Researcher: The target is a bacterial FCP1 homology domain-containing protein, possibly just one domain of it. What site does it offer a 67-residue minibinder?

Target sequence: MNKKLLILDLDETLIFATKKQLAHEADFCFFTYHVYLRPHVREFLAFCLEHFDCAVWTSASESYAAVIVKHLFGEEPPLKFVWARQRCTRVFDPEYQDFEWVKDLNKVRQRGYLLEQVIMLDDTPRKLRRNYGNLVRMNMFEGDTQDHELKLAMAYLQELKHAENIRAVEKRGWRTRFLEADGKAIFG

Starting binder: QLTSDEVEAALQAGDLLFREQGAALFLPGGGPPSSPYAPTMALFDQAMDIAFDKARERYYRRYRRRR

Backbone model:
């Protein structure tokens, strides 16, 4: 069976970039930003690359994405693609009376992928509003050093890699099965 | 305050500079202080802030309004 495609978001999913340095030292600096890696990101990315075909899709600029991807994956990223804002669809959202950039997975399908075998990690569900069935929603990362979301995500992705149809799986509330009663992560 | 179209233009101009001049313009201490690219980089910086702020505002407005 071919590996499923796992599409990764960057900002507030794998890293947090901010002009106002937090109480602790950033992992690296880029332009005017202090960049913080989400805890366990190195372990998480190694897991993803072992078990999935991986890609990046961000609503950020191409130059920003290139810098972040280089820091996360190196000079020769083992990724099927790296897509930025120009691959998103600009859609008017009447709720906040402005445009937003939607990640329309029809563009992934047009590249030859079966959407039943596509997983999208993103902290912002509205970006996936045309394809909610593919979304694994991540809690927003803003630099908390005690964050364990990526460990929970690895545990869930171990289950999802075997799903016959990703779009048929109920994914809302997925993380609660991997938490202890006090909210701490449970890993084997 | 940049309009949505001006944000897009500024992001595209910064992306072109990245392709032409490399990442040095985007790293701390990169590029000459009085370079001819300084106005474009300032607009790019502002446009990135606006884009990030909009994304965060949409997140917090949605979740603050519900809880």
């Amino acid at each position: 069976m071919n590996k499923k495609l796992l599409i990764l978001d960057l900002d507030e999913t794998l890293i947090f970039a901010t002009k106002k340095q937090l109480a602790h030292e950033a992992d690296f600096c880029f332009f005017t930003y202090h960049v913080y890696l989400r805890p366990h990101v190195r372990e998480f990315l190694a897991f993803c690359l072992e078990h999935f075909d991986c890609a990046v899709w961000t609503s950020a600029s191409e130059s920003y994405a290139a810098v972040i991807v280089k820091h996360l994956f190196g000079e020769e990223p083992p990724l099927k693609f790296v897509w930025a804002r120009q691959r998103c669809t600009r859609v008017f959202d009447p709720e906040y009376q402005d445009f937003e950039w939607v990640k329309d997975l029809n563009k992934v399908r047009q590249r030859g992928y079966l959407l039943e075998q596509v997983i999208m990690l993103d902290d912002t569900p509205r970006k996936l509003r045309r394809n909610y069935g593919n979304l694994v929603r991540m809690n927003m990362f803003e630099g908390d050093t005690q964050d364990h979301e990526l460990k929970l995500a690895m545990a869930y992705l171990q289950e999802l890699k075997h799903a016959e149809n990703i779009r048929a799986v109920e994914k809302r509330g997925w993380r609660t099965r991997f938490l202890e009663a006090d909210g701490k992560a449970i890993f084997g | 305050q940049l309009t949505s179209d001006e944000v897009e233009a500024a992001l595209q101009a910064g992306d072109l500079l990245f392709r032409e001049q490399g990442a040095a313009l985007f790293l701390p201490g990169g590029g000459p202080p009085s370079s001819p690219y300084a106005p474009t980089m300032a607009l790019f910086d502002q446009a990135m802030d606006i884009a990030f702020d909009k994304a965060r505002e949409r997140y917090y407005r949605r979740y603050r309004r519900r809880r």

Modeller: The site spans helices, strands and loops, mixing aromatic side chains with many charged ones. The binder meets it with two helices and the loop between them. All structures and binding effects here are computed, based on a prediction model's assessment of the interface, rather than measured. Each candidate is compared with the parent sequence, the best design up to that point.

Researcher: What does Asp15Glu do in the binder's first helix?

Modeller: Asp15 hydrogen-bonds to the target's Ser61 and Ser63 and to the backbone of Glu62 and Ser63. The candidate ranks far lower, and the binder can no longer be placed reliably. Since the charge is unchanged, the extra methylene probably carries the carboxylate out of a closely fitted set of hydrogen bonds.

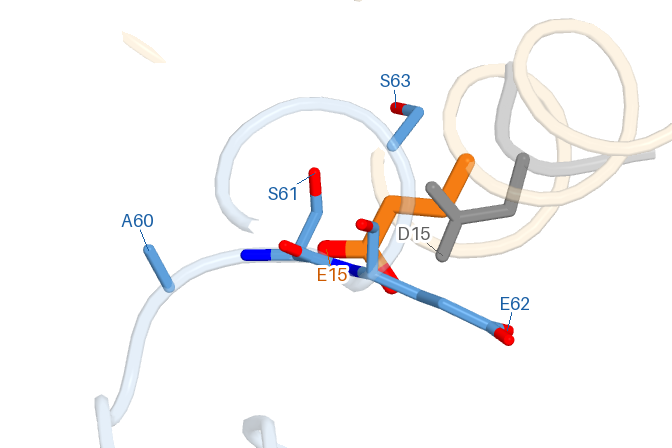
Asp15Glu overlaid on the parent pose near target Ser61, Glu62 and Ser63, with the old side chain gray, the new one orange and target residues blue. Only one of the repeated predictions is pictured each time, with dashes for its possible hydrogen bonds; the discussion ignores those that don't recur across predictions.

Researcher: And Arg58Glu, in the second helix?

Modeller: Arg58 rests against target Tyr96 and hydrogen-bonds to the backbone of target Phe99. The mutation is computed to be strongly unfavorable, leaving no trustworthy pose. Glutamate cannot donate that hydrogen bond, and the target's nearby Asp98 and Glu100 may repel it.

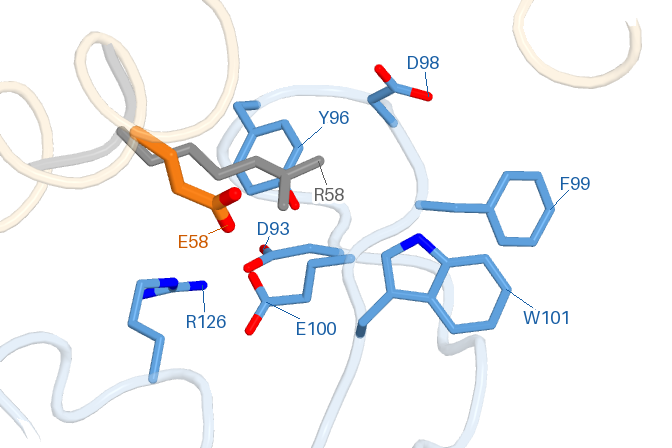
Arg58Glu overlaid on the parent pose, with target Tyr96, Asp98, Phe99 and Glu100.

Researcher: How does Phe52Leu, in the same helix, compare?

Modeller: Phe52 lies against the target's Asp11, Tyr33 and Tyr64. This candidate ranks far higher and becomes the parent sequence. Leu52 keeps only the Tyr33 contact, while binder Asp49 gains a backbone hydrogen bond to that tyrosine and binder Arg56 meets target Phe16. Binder Glu8 loses its hydrogen bond to target Trp101, and binder Phe26 its contact with target Phe31. The smaller hydrophobic side chain may let the helix settle more comfortably.

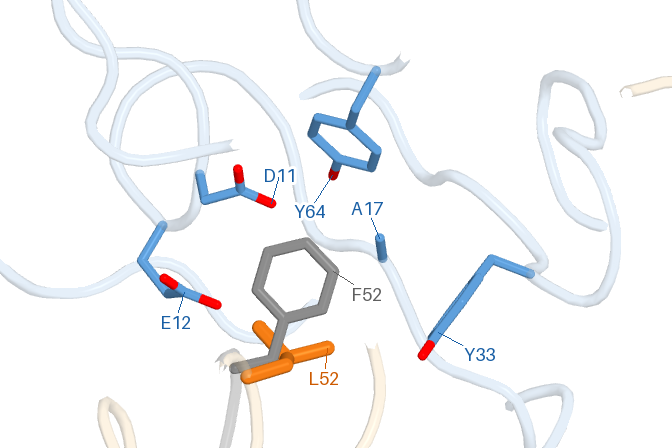
Phe52Leu beside target Asp11, Tyr33 and Tyr64.

Researcher: What about Tyr63Ile, at the end of that helix?

Modeller: In the parent sequence, Tyr63 touches the target's Pro125 and Arg137 and hydrogen-bonds to the backbone of its Arg126. The predicted effect is strongly negative. Ile63 finds no lasting contact, and binder Pro28 parts from target Cys29. Isoleucine likely lacks the reach, and it has no hydroxyl to offer.

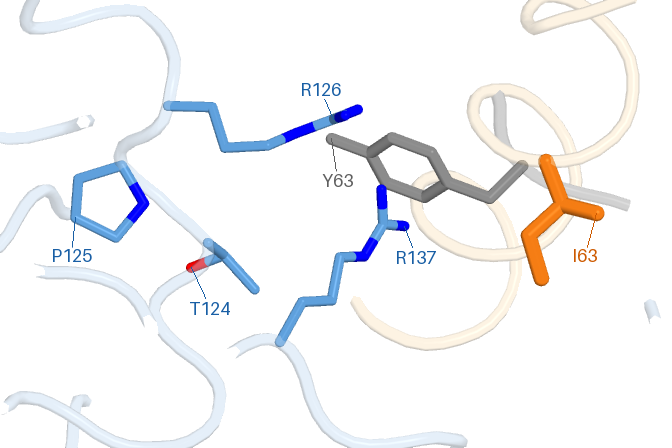
Tyr63Ile with target Pro125, Arg126 and Arg137.

Researcher: Gly31Val falls in the binder's connecting loop. What is predicted there?

Modeller: Gly31 has no stable contact with the target. The mutation is expected to help and joins Phe52Leu in the parent sequence. Val31 makes no stable contact either. Elsewhere, binder Tyr59 gains a hydrogen bond to target Arg137, and binder Arg58 loses a salt bridge to target Glu100. Valine might restrict the loop's flexibility, but the contacts do not clearly explain the gain.

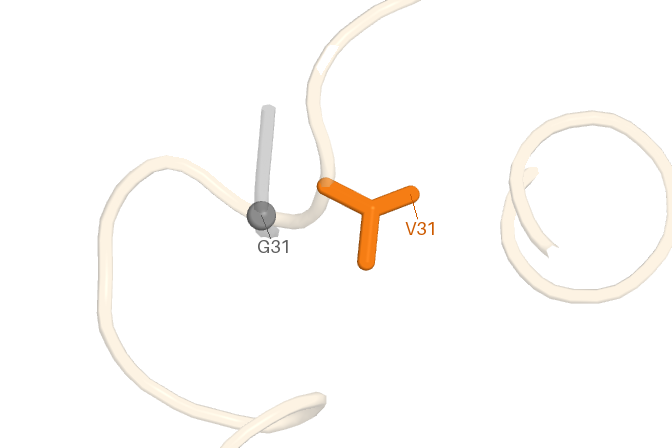
Gly31Val, with no target residue near enough to draw.

Researcher: What happens with Ser4Trp, early in the first helix?

Modeller: Ser4 hydrogen-bonds to target Arg90. The candidate ranks lower. Tryptophan lies against the target's Arg90, Phe99 and Trp101, and the binder moves. Some contacts form elsewhere, but binder Glu8, Phe18 and Phe26 lose target Trp101, Ala66 and Ser63, respectively. Making room for the large ring may cost more than its packing returns.

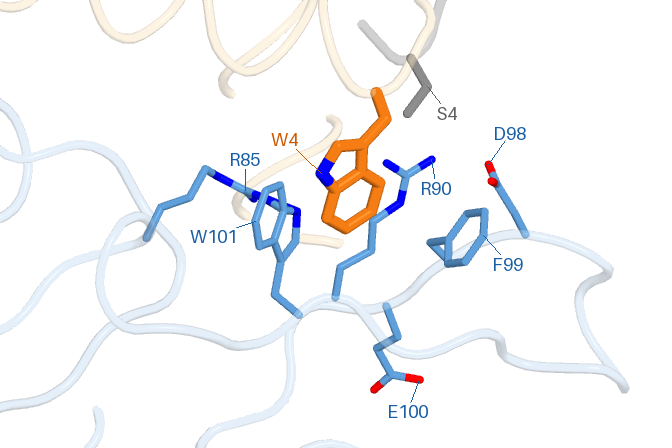
Ser4Trp among target Arg90, Phe99 and Trp101.

Researcher: And Asp45Ser, in the second helix?

Modeller: Asp45 forms a salt bridge with target Lys19, hydrogen-bonds to target Thr32 and touches target Phe31. The ranking is about the same, so the parent sequence stays. Serine retains only the Phe31 contact. The lost polar interactions may be worth little overall, as is common where water competes for them.

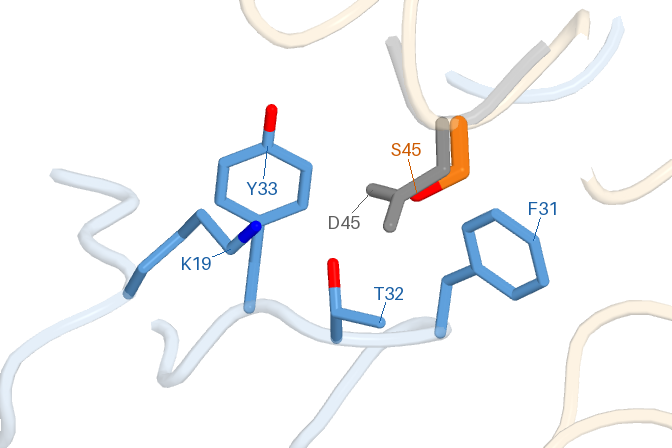
Asp45Ser near target Lys19, Phe31 and Thr32.

Researcher: How does Glu8Leu fare in the first helix?

Modeller: Glu8 makes a salt bridge with target Arg85 and leans on target Trp101. The mutation is computed to be unfavorable. Leucine touches both, plus target Gln86, but cannot pair with the charge. The binder repositions, with its Phe18 leaving target Ala66 among other changes. The salt bridge probably helps keep this helix in register.

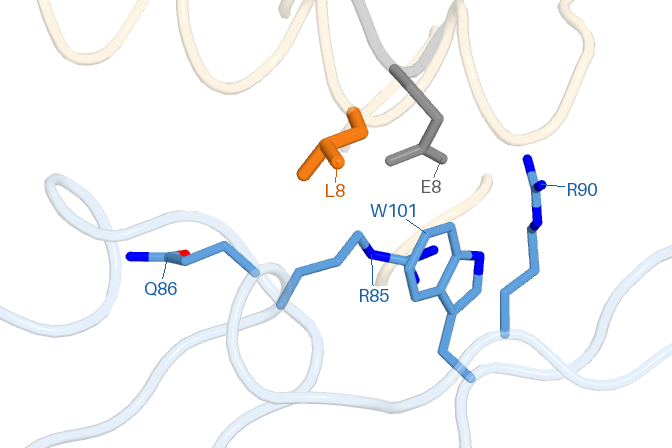
Glu8Leu with target Arg85, Gln86 and Trp101.

Researcher: What does Asp15His give?

Modeller: Asp15 still has its hydrogen bonds along the target's Ser61 to Ser63. Histidine is expected to hurt greatly. It touches and hydrogen-bonds to target Glu62 alone, while binder Arg19 loses its salt bridge to that residue and binder Ser4 its hydrogen bond to target Arg90. A bulky, mostly neutral ring apparently cannot accept hydrogen bonds as the compact carboxylate does.

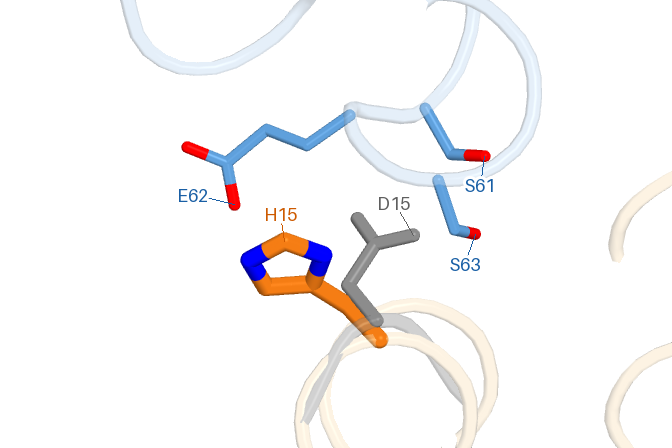
Asp15His beside target Ser61, Glu62 and Ser63.

Researcher: What of Leu27Phe, in the connecting loop?

Modeller: Leu27 only grazes target Phe31. The predicted effect is neutral, and the mutation is not kept. Phenylalanine makes the same glancing contact, although binder Lys54 adds packing against target Asp98. The position seems too peripheral for a larger side chain to matter.

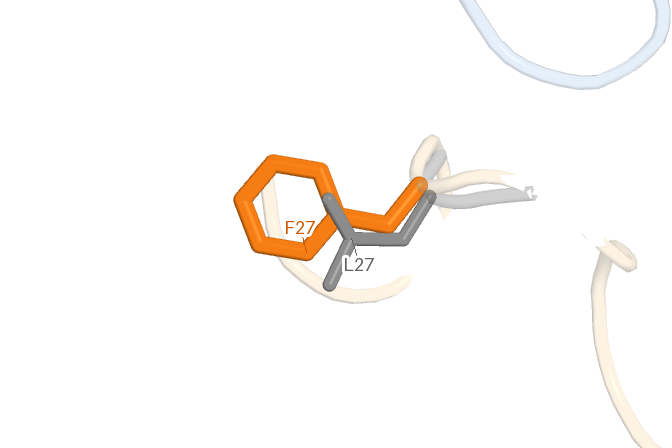
Leu27Phe, with no target residue close enough to show.

Researcher: And Arg56Tyr, in the second helix?

Modeller: Arg56 forms a salt bridge with target Glu12, rests on target Phe16 and hydrogen-bonds to the backbone of target Ala17. This candidate ranks much lower. In an altered pose, tyrosine meets the target's Arg126 and Met140 instead, and binder Tyr59 loses target Asp123 and Thr124. The original contacts likely depend on arginine's length and positive charge.

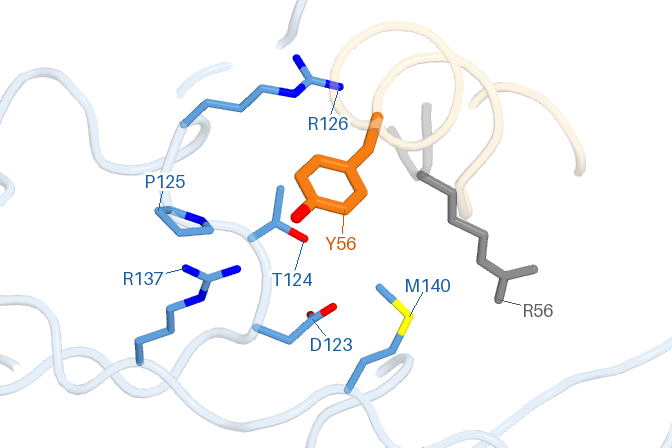
Arg56Tyr near target Arg126 and Met140, with the parent binder overlaid on the candidate's pose.

Researcher: What is the call on Arg61Val, farther along that helix?

Modeller: Arg61 lies against target Tyr96. The candidate ranks about level with the parent sequence, which is retained. Valine just brushes that tyrosine, and binder Arg58 regains its salt bridge to target Glu100. Either the lost packing is minor or the salt bridge may offset it.

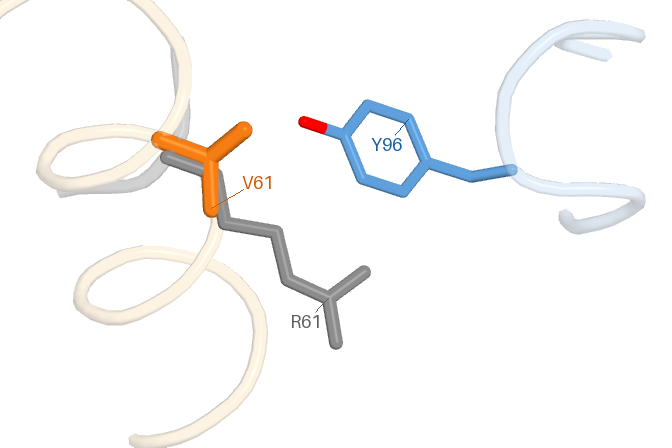
Arg61Val next to target Tyr96.

Researcher: And at the neighboring position, Arg62His?

Modeller: Arg62 makes salt bridges with the target's Asp93, Glu95 and Glu100, and touches its Tyr96 and like-charged Arg126. The mutation is computed to be neutral and is not carried forward. Histidine loses the salt bridges but keeps the packing and hydrogen-bonds to Tyr96, while binder Arg58 pairs with target Glu100. These gains, with less repulsion from Arg126, may balance the loss.

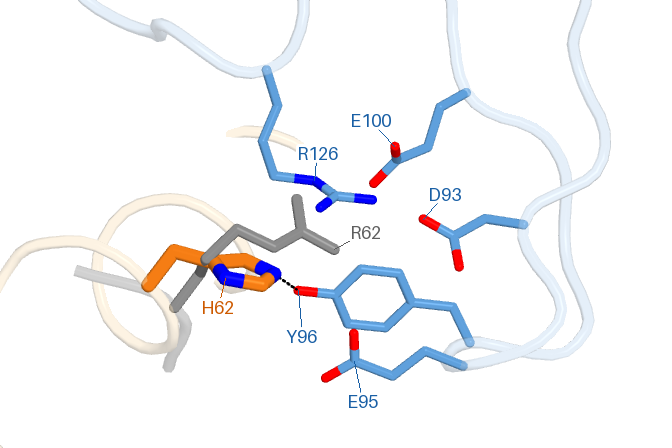
Arg62His among target Asp93, Glu95, Tyr96, Glu100 and Arg126.

Researcher: How does Asp15Thr compare?

Modeller: It replaces the aspartate bonded to the target's Ser61 to Ser63 stretch. The predicted effect is large and negative. The binder shifts and trades contacts along its second helix, leaving Thr15 only skimming target Phe31. Taken with glutamate and histidine, this suggests the position needs both aspartate's short reach and its carboxylate.

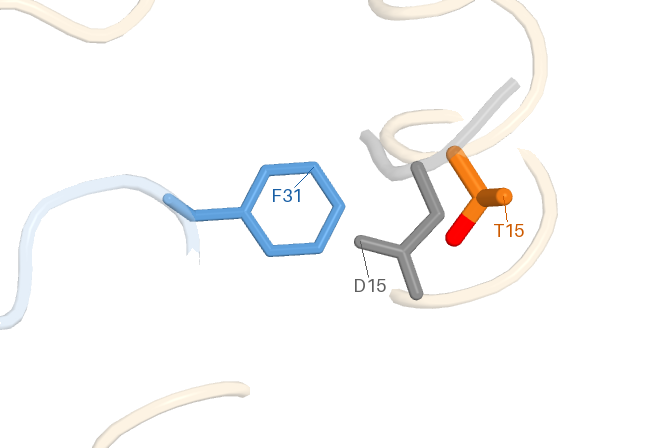
Asp15Thr near target Phe31, with the parent binder overlaid on the candidate's pose.

Researcher: What follows from Lys54Tyr, in the second helix?

Modeller: Lys54 forms a salt bridge with target Asp98. The mutation is expected to hurt. Tyrosine finds no consistent partner and the pose changes, separating binder Arg58 from target Tyr96 and Asp98, and binder Arg56 from target Phe16. The positive charge plausibly helps hold the helix against this acidic patch.

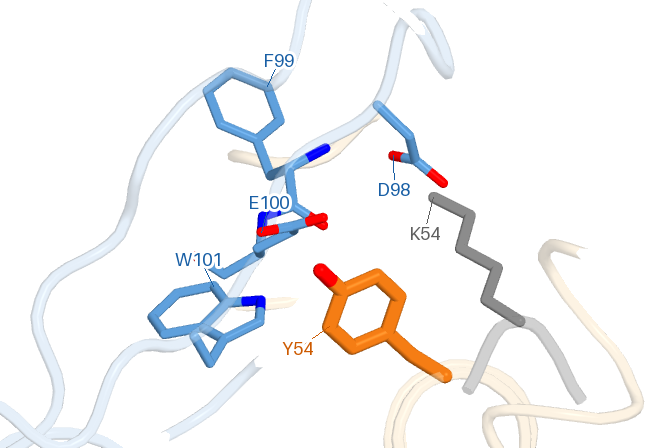
Lys54Tyr with target Asp98, Phe99, Glu100 and Trp101.

Researcher: And Met41Leu, early in that helix?

Modeller: Met41 sits against target Phe31. The candidate ranks higher and becomes the parent sequence. Leucine keeps that contact, while binder Phe26 loses target Ser63. A less flexible side chain might pack against the ring at a lower cost, but the contacts alone do not account for the result.

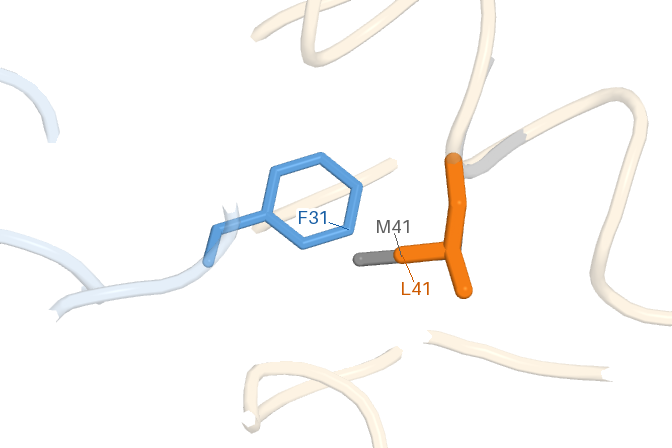
Met41Leu beside target Phe31.

Researcher: Which design is best overall?

Modeller: Gly31Val/Met41Leu/Phe52Leu, which ranks far higher than the start and has a confidently predicted interface.

Its sequence: QLTSDEVEAALQAGDLLFREQGAALFLPGGVPPSSPYAPTLALFDQAMDIALDKARERYYRRYRRRR

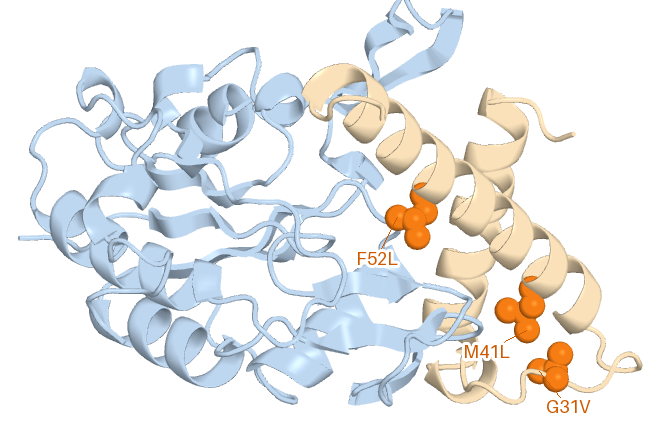
The whole complex, with the target pale blue, the binder pale orange and the Gly31Val/Met41Leu/Phe52Leu side chains as orange spheres.

Researcher: So what does this target want from a binder?

Modeller: On the binder's first helix, the predictions favor Asp15 for hydrogen bonds along target Ser61 to Ser63, acidic Glu8 opposite target Arg85, and small, polar Ser4 by target Arg90.

On the second helix, they favor leucine at 41 and 52, against target Phe31 and Tyr33. Binder Phe18, Phe26, Phe44 and Met48 add modelled hydrophobic packing, though no candidate tests them. Positive side chains are preferred at binder 54 and 58, near target Asp98, and at 56, by target Glu12. Binder Tyr63 supplies a ring and hydroxyl that reach target Pro125, Arg126 and Arg137. In the binder's loop, valine outranks glycine at 31, while binder positions 27, 45, 61 and 62 each tolerate the one substitution tried.

The predictions argue against lengthening or otherwise replacing binder Asp15, adding tryptophan's bulk at 4, shortening Tyr63, and removing or reversing the charges at 8, 54, 56 and 58.